Side-chain substitutions in a nanobody against a phage head-tail connector protein

We start with a nanobody of 116 residues, modelled against a helical face of its target, a phage head-tail connector protein from Bacillaceae. Every structure and outcome here comes from computation, and none from experiment.

The target sequence, possibly one domain of the protein, is: MALVEDVATIGQIDKLKYAEYLSVMVPLLLEFAEDKCNNKFDGVDENGNLEPPTGVKVFIAESIKHNLSAQGITSRSMGSVSYSYDTDLPEKIVKHLKPYKKLRW

The starting nanobody is: EVQLQASGGGLVQAGGSLRLSCAASRSVSRFSRTGWYRQAPGKQRELVASIYRNGITDYPDSVKGRFAISRDNAENTVYLQMNSLKPEDTAVYYCNTLERGRGVFWGQGTQVTVSS

A model of the two together, with the target as the first chain:
Amino acid sequence: MALVEDVATIGQIDKLKYAEYLSVMVPLLLEFAEDKCNNKFDGVDENGNLEPPTGVKVFIAESIKHNLSAQGITSRSMGSVSYSYDTDLPEKIVKHLKPYKKLRW
Amino acid sequence: EVQLQASGGGLVQAGGSLRLSCAASRSVSRFSRTGWYRQAPGKQRELVASIYRNGITDYPDSVKGRFAISRDNAENTVYLQMNSLKPEDTAVYYCNTLERGRGVFWGQGTQVTVSS
């Protein structure tokens, strides 16, 4: 999963430990970013894999790190992982989307 | 709320093929992503195929070239074609959907058993 791999690398997230969580949260946060920006991030790389702009991937990675920390999930504790996302993200994370916002009429 | 029904599992010999179906109670064309997962005994559930709303597909290396996900909007169904099956593909297979504003929905699993 190319996008999930990119996000995990950017955020230094253990992709084996959080594999299922990433597989759910990355697409959800991509859609959140599209809505927030009034934009579509449906670009693909040369292999046909989904390739949103780098700043959008950073936003997704930082959002996942924020959510994991806020839920108290650590590398030593991998019990039940909640599939939720926080739409009230800190401005320092949301600012990564600023270059991609399209004006709405 | 989305209702999902996964079906098509069964017993197959190594090298064989199966086609799994994930029938949805709502139009599959509107889901942000539909995914197929599998879980073998004692292992974590792992993603084996994704299809996004725009039709882009993605697979982990372990099944790439052998598995193919597709969507039939007329039948409200997402399929997983599994070819060249191996004993290590033995697992319960689940589908899920991601729907903006509604969350994540999982279907019941279907057993796939690949014998040597």
């Amino acid at each position: 999963m190319a996008l999930v791999e990119d996000v995990a690398t950017i955020g230094q997230i253990d992709k084996l430990k959080y594999a299922e969580y990433l597989s759910v949260m990355v697409p959800l946060l991509l859609e959140f970013a599209e809505d927030k920006c009034n934009n579509k991030f449906d670009g693909v790389d040369e292999n046909g894999n989904l390739e949103p702009p780098t700043g959008v991937k950073v936003f997704i990675a930082e959002s996942i790190k924020h959510n994991l920390s806020a839920q108290g999930i650590t590398s030593r504790s991998m019990g039940s992982v909640s599939y939720s996302y926080d739409t009230d993200l800190p401005e320092k994370i949301v600012k990564h989307l600023k270059p991609y916002k399209k004006l709405r009429w | 709320e989305v209702q999902l029904q996964a079906s098509g599992g069964g017993l197959v010999q190594a090298g064989g093929s199966l086609r799994l179906s994930c029938a949805a109670s709502r139009s599959v064309s509107r889901f942000s992503r539909t995914g197929w997962y599998r879980q073998a005994p004692g292992k974590q559930r792992e993603l084996v195929a994704s299809i996004y709303r725009n039709g882009i597909t993605d697979y982990p290396d372990s099944v790439k070239g052998r598995f193919a996900i597709s969507r039939d909007n007329a039948e409200n169904t997402v399929y997983l074609q599994m070819n060249s099956l191996k004993p290590e593909d033995t697992a319960v297979y689940y589908c899920n959907t991601l729907e903006r504003g509604r969350g994540v929905f999982w279907g019941q699993g279907t057993q796939v058993t690949v014998s040597s």

Numbering runs sequentially along each chain and follows no antibody scheme. The binder lies along the target's helical stretch from Glu20 to Asp35. At one end, its framework meets the target: Arg45 forms a salt bridge with Glu20, Trp106 rests against that same glutamate, Tyr37 hydrogen-bonds to Ser23, and Leu47 covers Met1 and Ser23. In the middle, the binder's Arg33, Tyr52, Leu98 and Val104 share a hydrophobic patch made of the target's Val24, Pro27 and Leu28. The far end is acidic. There the target's Glu31 engages the binder's Ser32 and Arg53, and Asp35 pairs with the binder's Arg100. We compare each mutant with the working design, meaning the best one so far.

We begin with p.Arg33Met in CDR1 together with p.Arg53Tyr in CDR2. This mutant is predicted to keep about the affinity of the working design. Methionine still lies against the target's Pro27 but gives up arginine's hydrogen bond to the backbone of Ser23. Tyrosine trades a salt bridge with Glu31 for packing and a hydrogen bond at Glu34. Gains and losses may cancel, though we cannot separate the two substitutions. The working design stays as it is.

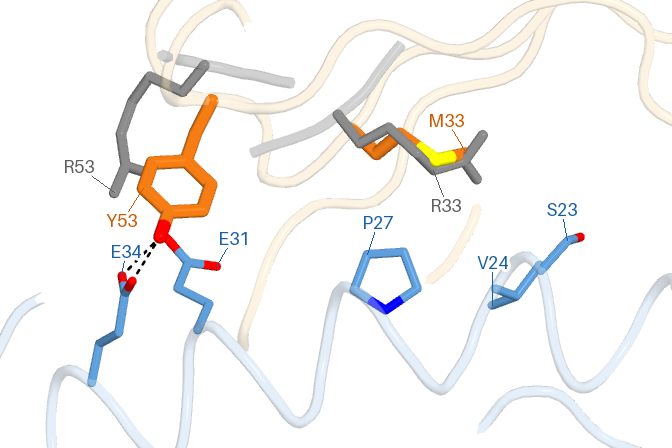
Here are p.Arg33Met and p.Arg53Tyr near the target's Ser23, Pro27, Glu31 and Glu34, with old side chains gray, new ones orange and target residues blue. Throughout, dashed lines are the polar contacts of just the one model drawn; a bond that most other predictions lack is treated as absent in the text.

With p.Asp58Leu in CDR2, predicted affinity falls sharply. Aspartate sits against the target's N-terminal Met1, whereas with leucine the model finds no reliable binding arrangement. Leucine is similar in size but nonpolar, so polarity may matter here.

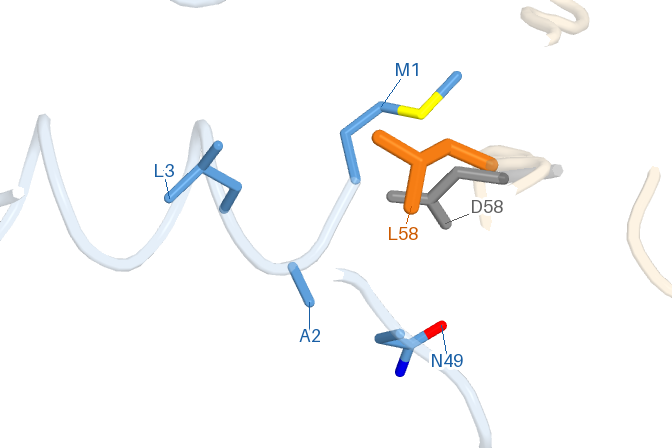
The p.Asp58Leu mutant is laid onto the earlier pose, beside the target's Met1, Ala2, Leu3 and Asn49.

At the same position, p.Asp58Met makes the nanobody a much poorer binder in the prediction. Aspartate's contact with Met1 again gives way to an uncertain pose. A flexible, unbranched side chain does no better than leucine, which suggests that branching is not the problem.

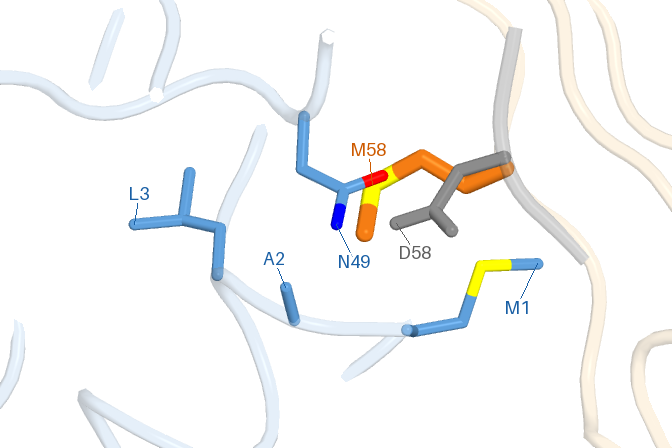
The p.Asp58Met mutant is overlaid on the earlier pose, with the target's Met1, Ala2, Leu3 and Asn49.

In the mutant combining p.Asp58Trp and p.Tyr59Phe, the modelled interaction is greatly weakened. The original aspartate packs against Met1 and the tyrosine only grazes it, while the mutant cannot be placed with confidence. This fits the other hydrophobic replacements at 58, although removing the tyrosine hydroxyl could contribute. We keep none of these changes.

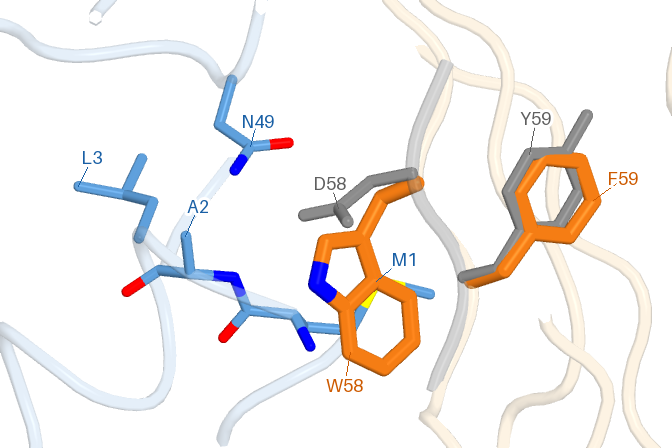
Here p.Asp58Trp and p.Tyr59Phe are laid onto the earlier pose, near the target's Met1, Ala2, Leu3 and Asn49.

The p.Arg30Asp mutant, a charge reversal in CDR1, is expected to hold roughly the same affinity. Neither side chain touches the target consistently, yet the pose shifts. The binder's Arg53 gains a salt bridge with Asp35 and its Asn54 a hydrogen bond to Glu34, while Tyr37 and Arg45 lose their bonds to Ser23 and Glu20. One end seems to gain what the other loses, and we retain Arg30.

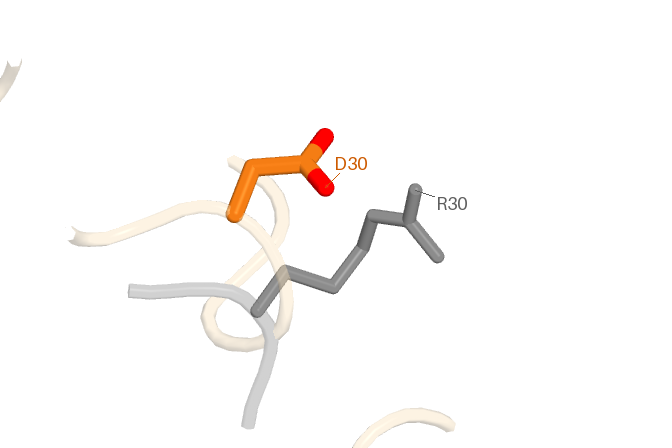
This is p.Arg30Asp, with no target residue close enough to be drawn.

With p.Arg100Lys in CDR3, computed affinity drops steeply. Arginine lies against the target's Glu31 and Asp35 and forms a salt bridge with the latter, but lysine yields no dependable pose. Both are positively charged, so the site probably needs the reach or the flat, multiply hydrogen-bonding tip of arginine.

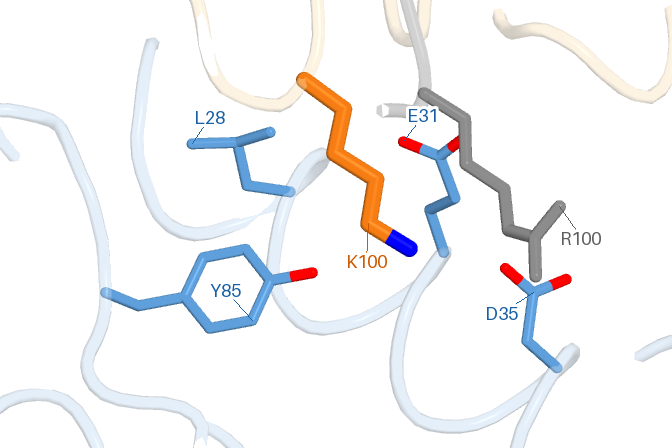
The p.Arg100Lys substitution is shown with the target's Leu28, Glu31, Asp35 and Tyr85.

Relative to the working design, p.Ser50Pro in CDR2 gives a poorer predicted binder. Serine only brushes the target's Met1, and the proline mutant has no well-defined pose. So faint a contact explains little. Proline may instead disturb the binder's own backbone.

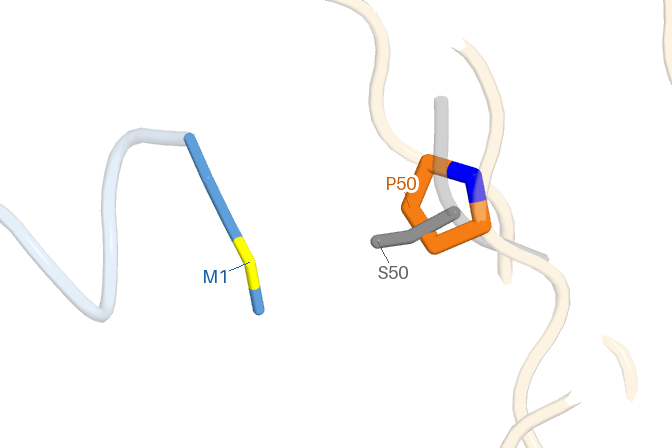
Here is p.Ser50Pro beside the target's Met1.

In the p.Asn96Ile mutant, at the base of CDR3, the predicted interaction is much weaker. Asparagine scarcely reaches the target's Val24. Isoleucine might seem a natural partner for valine, but the model cannot settle on a complex. The contacts do not tell us why, and the starting design remains our reference.

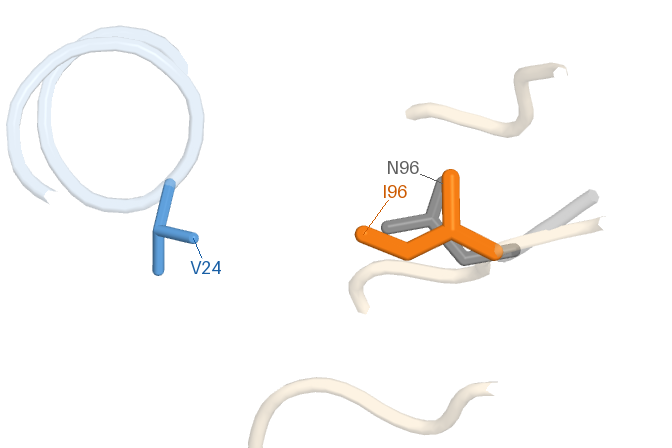
This view shows p.Asn96Ile with the target's Val24.

The mutant pairing p.Arg33Met with p.Asp58Gln is predicted to gain a great deal of affinity. Met33 again keeps Pro27 and loses the backbone bond to Ser23. Gln58 retains Met1 and also reaches the target's Leu50, perhaps because it is longer than aspartate while still polar. Elsewhere, the binder's Tyr52 picks up Leu30 and its Arg53 gains a salt bridge with Asp35, although Arg100 packs less closely there. Neither substitution is tested alone, so the credit belongs to the pair. Both enter the working design.

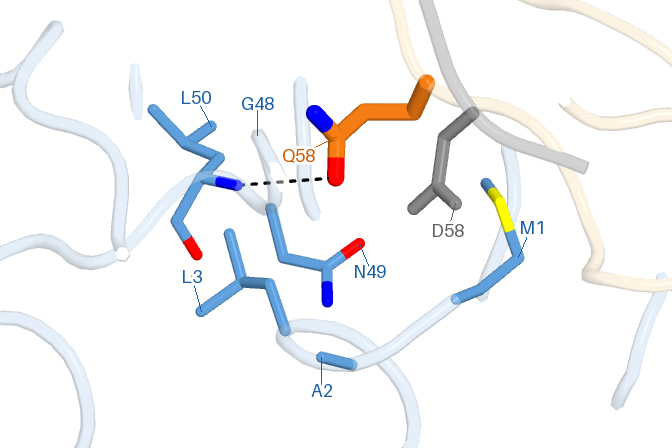
Here p.Asp58Gln is shown with the target's Met1, Leu3, Asn49 and Leu50.

With p.Ile56Phe in CDR2, affinity is expected to increase. Isoleucine contacts Asp42 and Leu50 in a target loop. Phenylalanine keeps Leu50 and exchanges Asp42 for Val44 and Asn49, and its broad ring plausibly suits this less charged surface. The binder's Leu98 and Val104 also gain contact with the target's Tyr85, while its Lys64 loses a hydrogen bond to Asn49. We carry Phe56 forward.

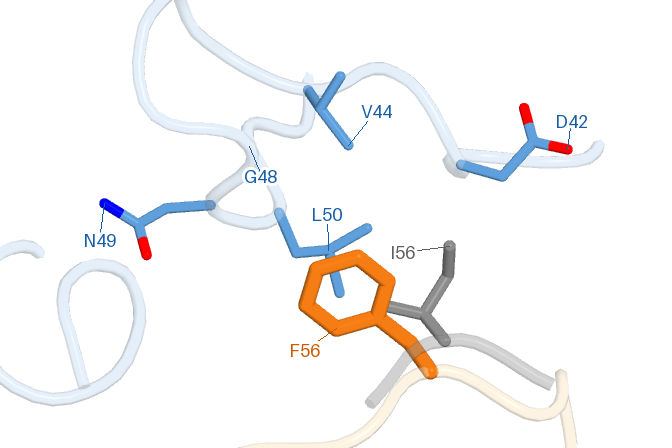
The p.Ile56Phe substitution appears beside the target's Asp42, Val44, Asn49 and Leu50.

Against this working design, p.Gln58Arg makes a far poorer predicted binder. Glutamine rests on Met1, whereas arginine leaves the pose unresolved. Polarity alone seems insufficient. Arginine may be too long, or its charge may be unwelcome near the target's amino terminus. Gln58 stays.

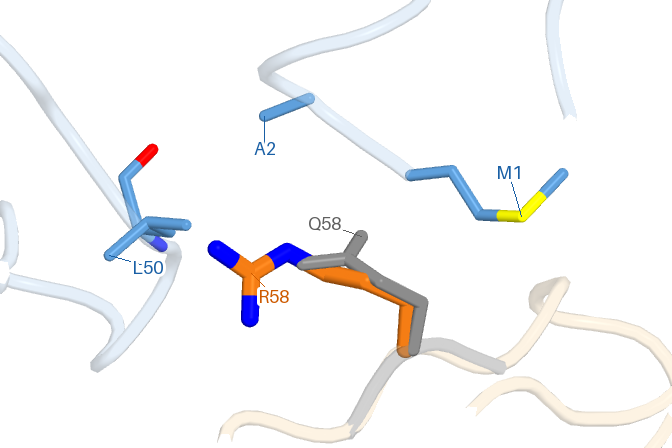
The p.Gln58Arg mutant is laid onto the earlier pose, with the target's Met1, Ala2 and Leu50.

In the p.Arg53Tyr mutant, now a single substitution, the modelled interaction is strengthened. Arginine forms salt bridges with the target's Glu31, Glu34 and Asp35. Tyrosine gives these up, lies across Leu30, Glu31 and Glu34, and hydrogen-bonds to Glu34 and the backbone of Glu31. Some packing by the binder's Tyr52, Phe56 and Leu98 is lost. Exposed salt bridges compete with water, so a ring that both covers surface and hydrogen-bonds may be worth more. The earlier neutral result came with a second substitution and a different background. Tyr53 joins the working design.

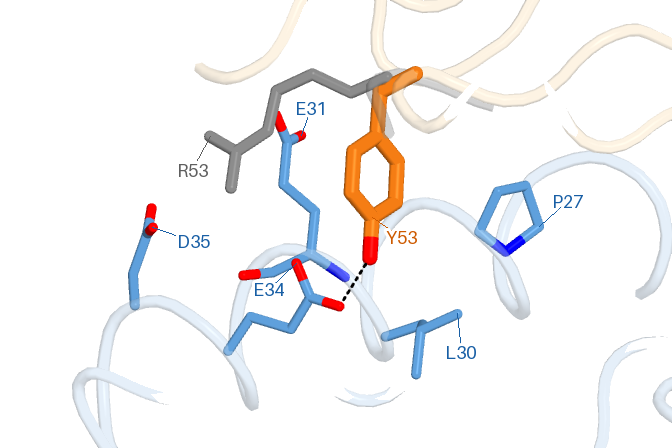
Here p.Arg53Tyr is shown with the target's Leu30, Glu31, Glu34 and Asp35.

The p.Ser32Phe mutant, in CDR1, is predicted to lose much of its affinity. Serine's hydrogen bond to Glu31 is replaced by packing against Leu30, Glu31 and Glu34, the very surface Tyr53 uses. The pose shifts, and despite some new packing elsewhere, the binder's Tyr53 loses Leu30 and its backbone hydrogen bond, and Met33 loses a contact it has acquired with Val24. The two rings probably compete for space, and we keep serine.

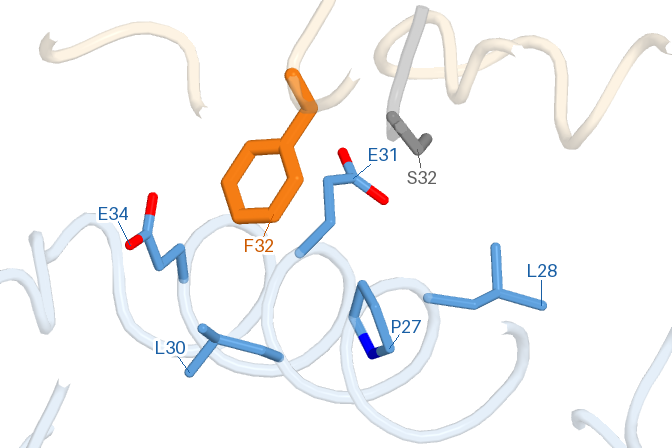
This is p.Ser32Phe with the target's Pro27, Leu30, Glu31 and Glu34.

With p.Tyr53Arg and p.Gln58Asn together, computed affinity decreases. Arg53 recovers its salt bridges but gives up tyrosine's contact with Leu30 and its backbone hydrogen bond. Asn58 still touches Met1, while the binder's Phe56 slips from Val44 to Asn49. Undoing the tyrosine could account for the decline, so we cannot judge asparagine separately. Neither change is adopted.

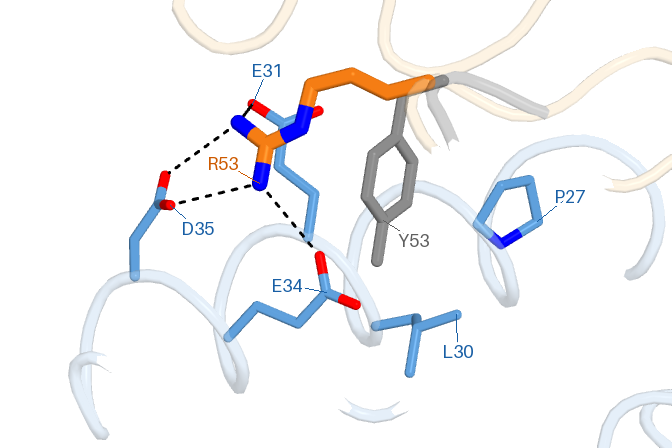
The p.Tyr53Arg substitution is shown with the target's Leu30, Glu31, Glu34 and Asp35.

Relative to the working design, p.Arg100Gln produces a much weaker predicted binder. Arginine here packs against the target's Leu28 and Asp35, forms a salt bridge with Asp35 and hydrogen-bonds to Tyr85. The shorter, neutral glutamine merely skims Phe32 and Tyr85, and the pose moves. Together with the lysine result, this suggests that both arginine's charge and its shape matter, so it stays.

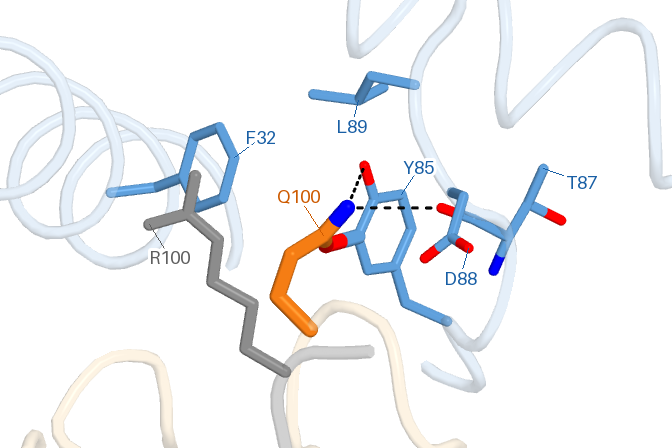
For p.Arg100Gln, the old binder is laid onto the new pose, with the target's Phe32, Tyr85 and Leu89 among the residues drawn.

In the p.Asn54Thr mutant, in CDR2, the predicted interaction is severely weakened. Asparagine only lightly touches the target's Leu30, Asp42 and Leu50, and threonine makes no lasting contact. The pose shifts, costing the binder's Met33 its contact with Val24, and Tyr53 its contact with Leu30 and its backbone bond. Asparagine often supports tight turns that branched threonine fits poorly, so it may help position Tyr53. We keep Asn54.

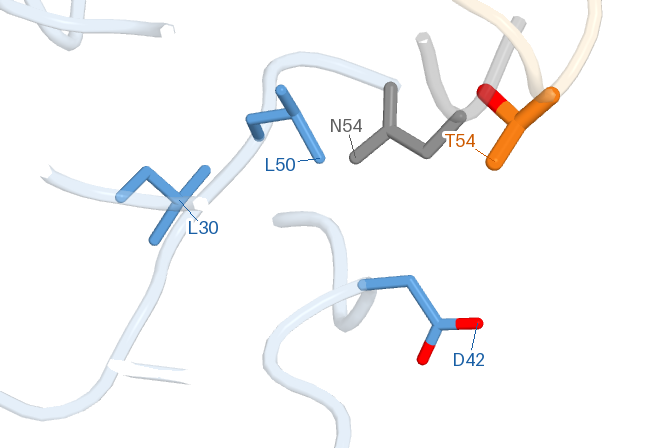
Here is p.Asn54Thr with the target's Leu30, Asp42 and Leu50.

The best design overall carries p.Arg33Met, p.Arg53Tyr, p.Ile56Phe and p.Asp58Gln. Its interface is modelled with confidence, and its predicted binding is far better than at the start.

Its sequence is: EVQLQASGGGLVQAGGSLRLSCAASRSVSRFSMTGWYRQAPGKQRELVASIYYNGFTQYPDSVKGRFAISRDNAENTVYLQMNSLKPEDTAVYYCNTLERGRGVFWGQGTQVTVSS

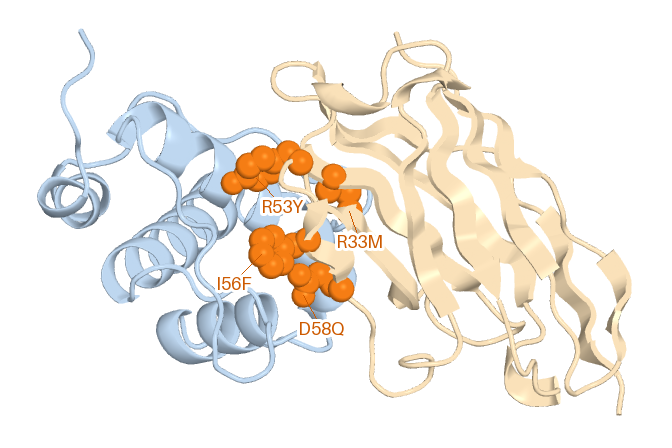
The whole final complex shows the target in pale blue, the binder in pale orange and the side chains that differ from the start as orange spheres.

So what does this target want? At the acidic end of its helical face, the predictions favor arginine at binder position 100, reaching Asp35 and Tyr85, and tyrosine at 53, lying over Leu30, Glu31 and Glu34. They favor keeping the small, polar Ser32 beside that ring, and Asn54 next to it. The target's Val44 and Leu50 suit an aromatic ring at 56. Near its Met1, a modest polar side chain fits at 58, with glutamine doing best in the company of Met33. The best model also covers the central hydrophobic patch with the binder's Met33, Tyr52, Leu98 and Val104, and retains the framework contacts to Glu20 and Ser23, though most of these positions remain untested.

The predictions disfavor hydrophobic residues or arginine at 58, lysine or glutamine at 100, and a bulky ring at 32. They also warn against proline at 50, threonine at 54 and isoleucine at 96, positions where the original side chain hardly meets the target and yet appears to matter.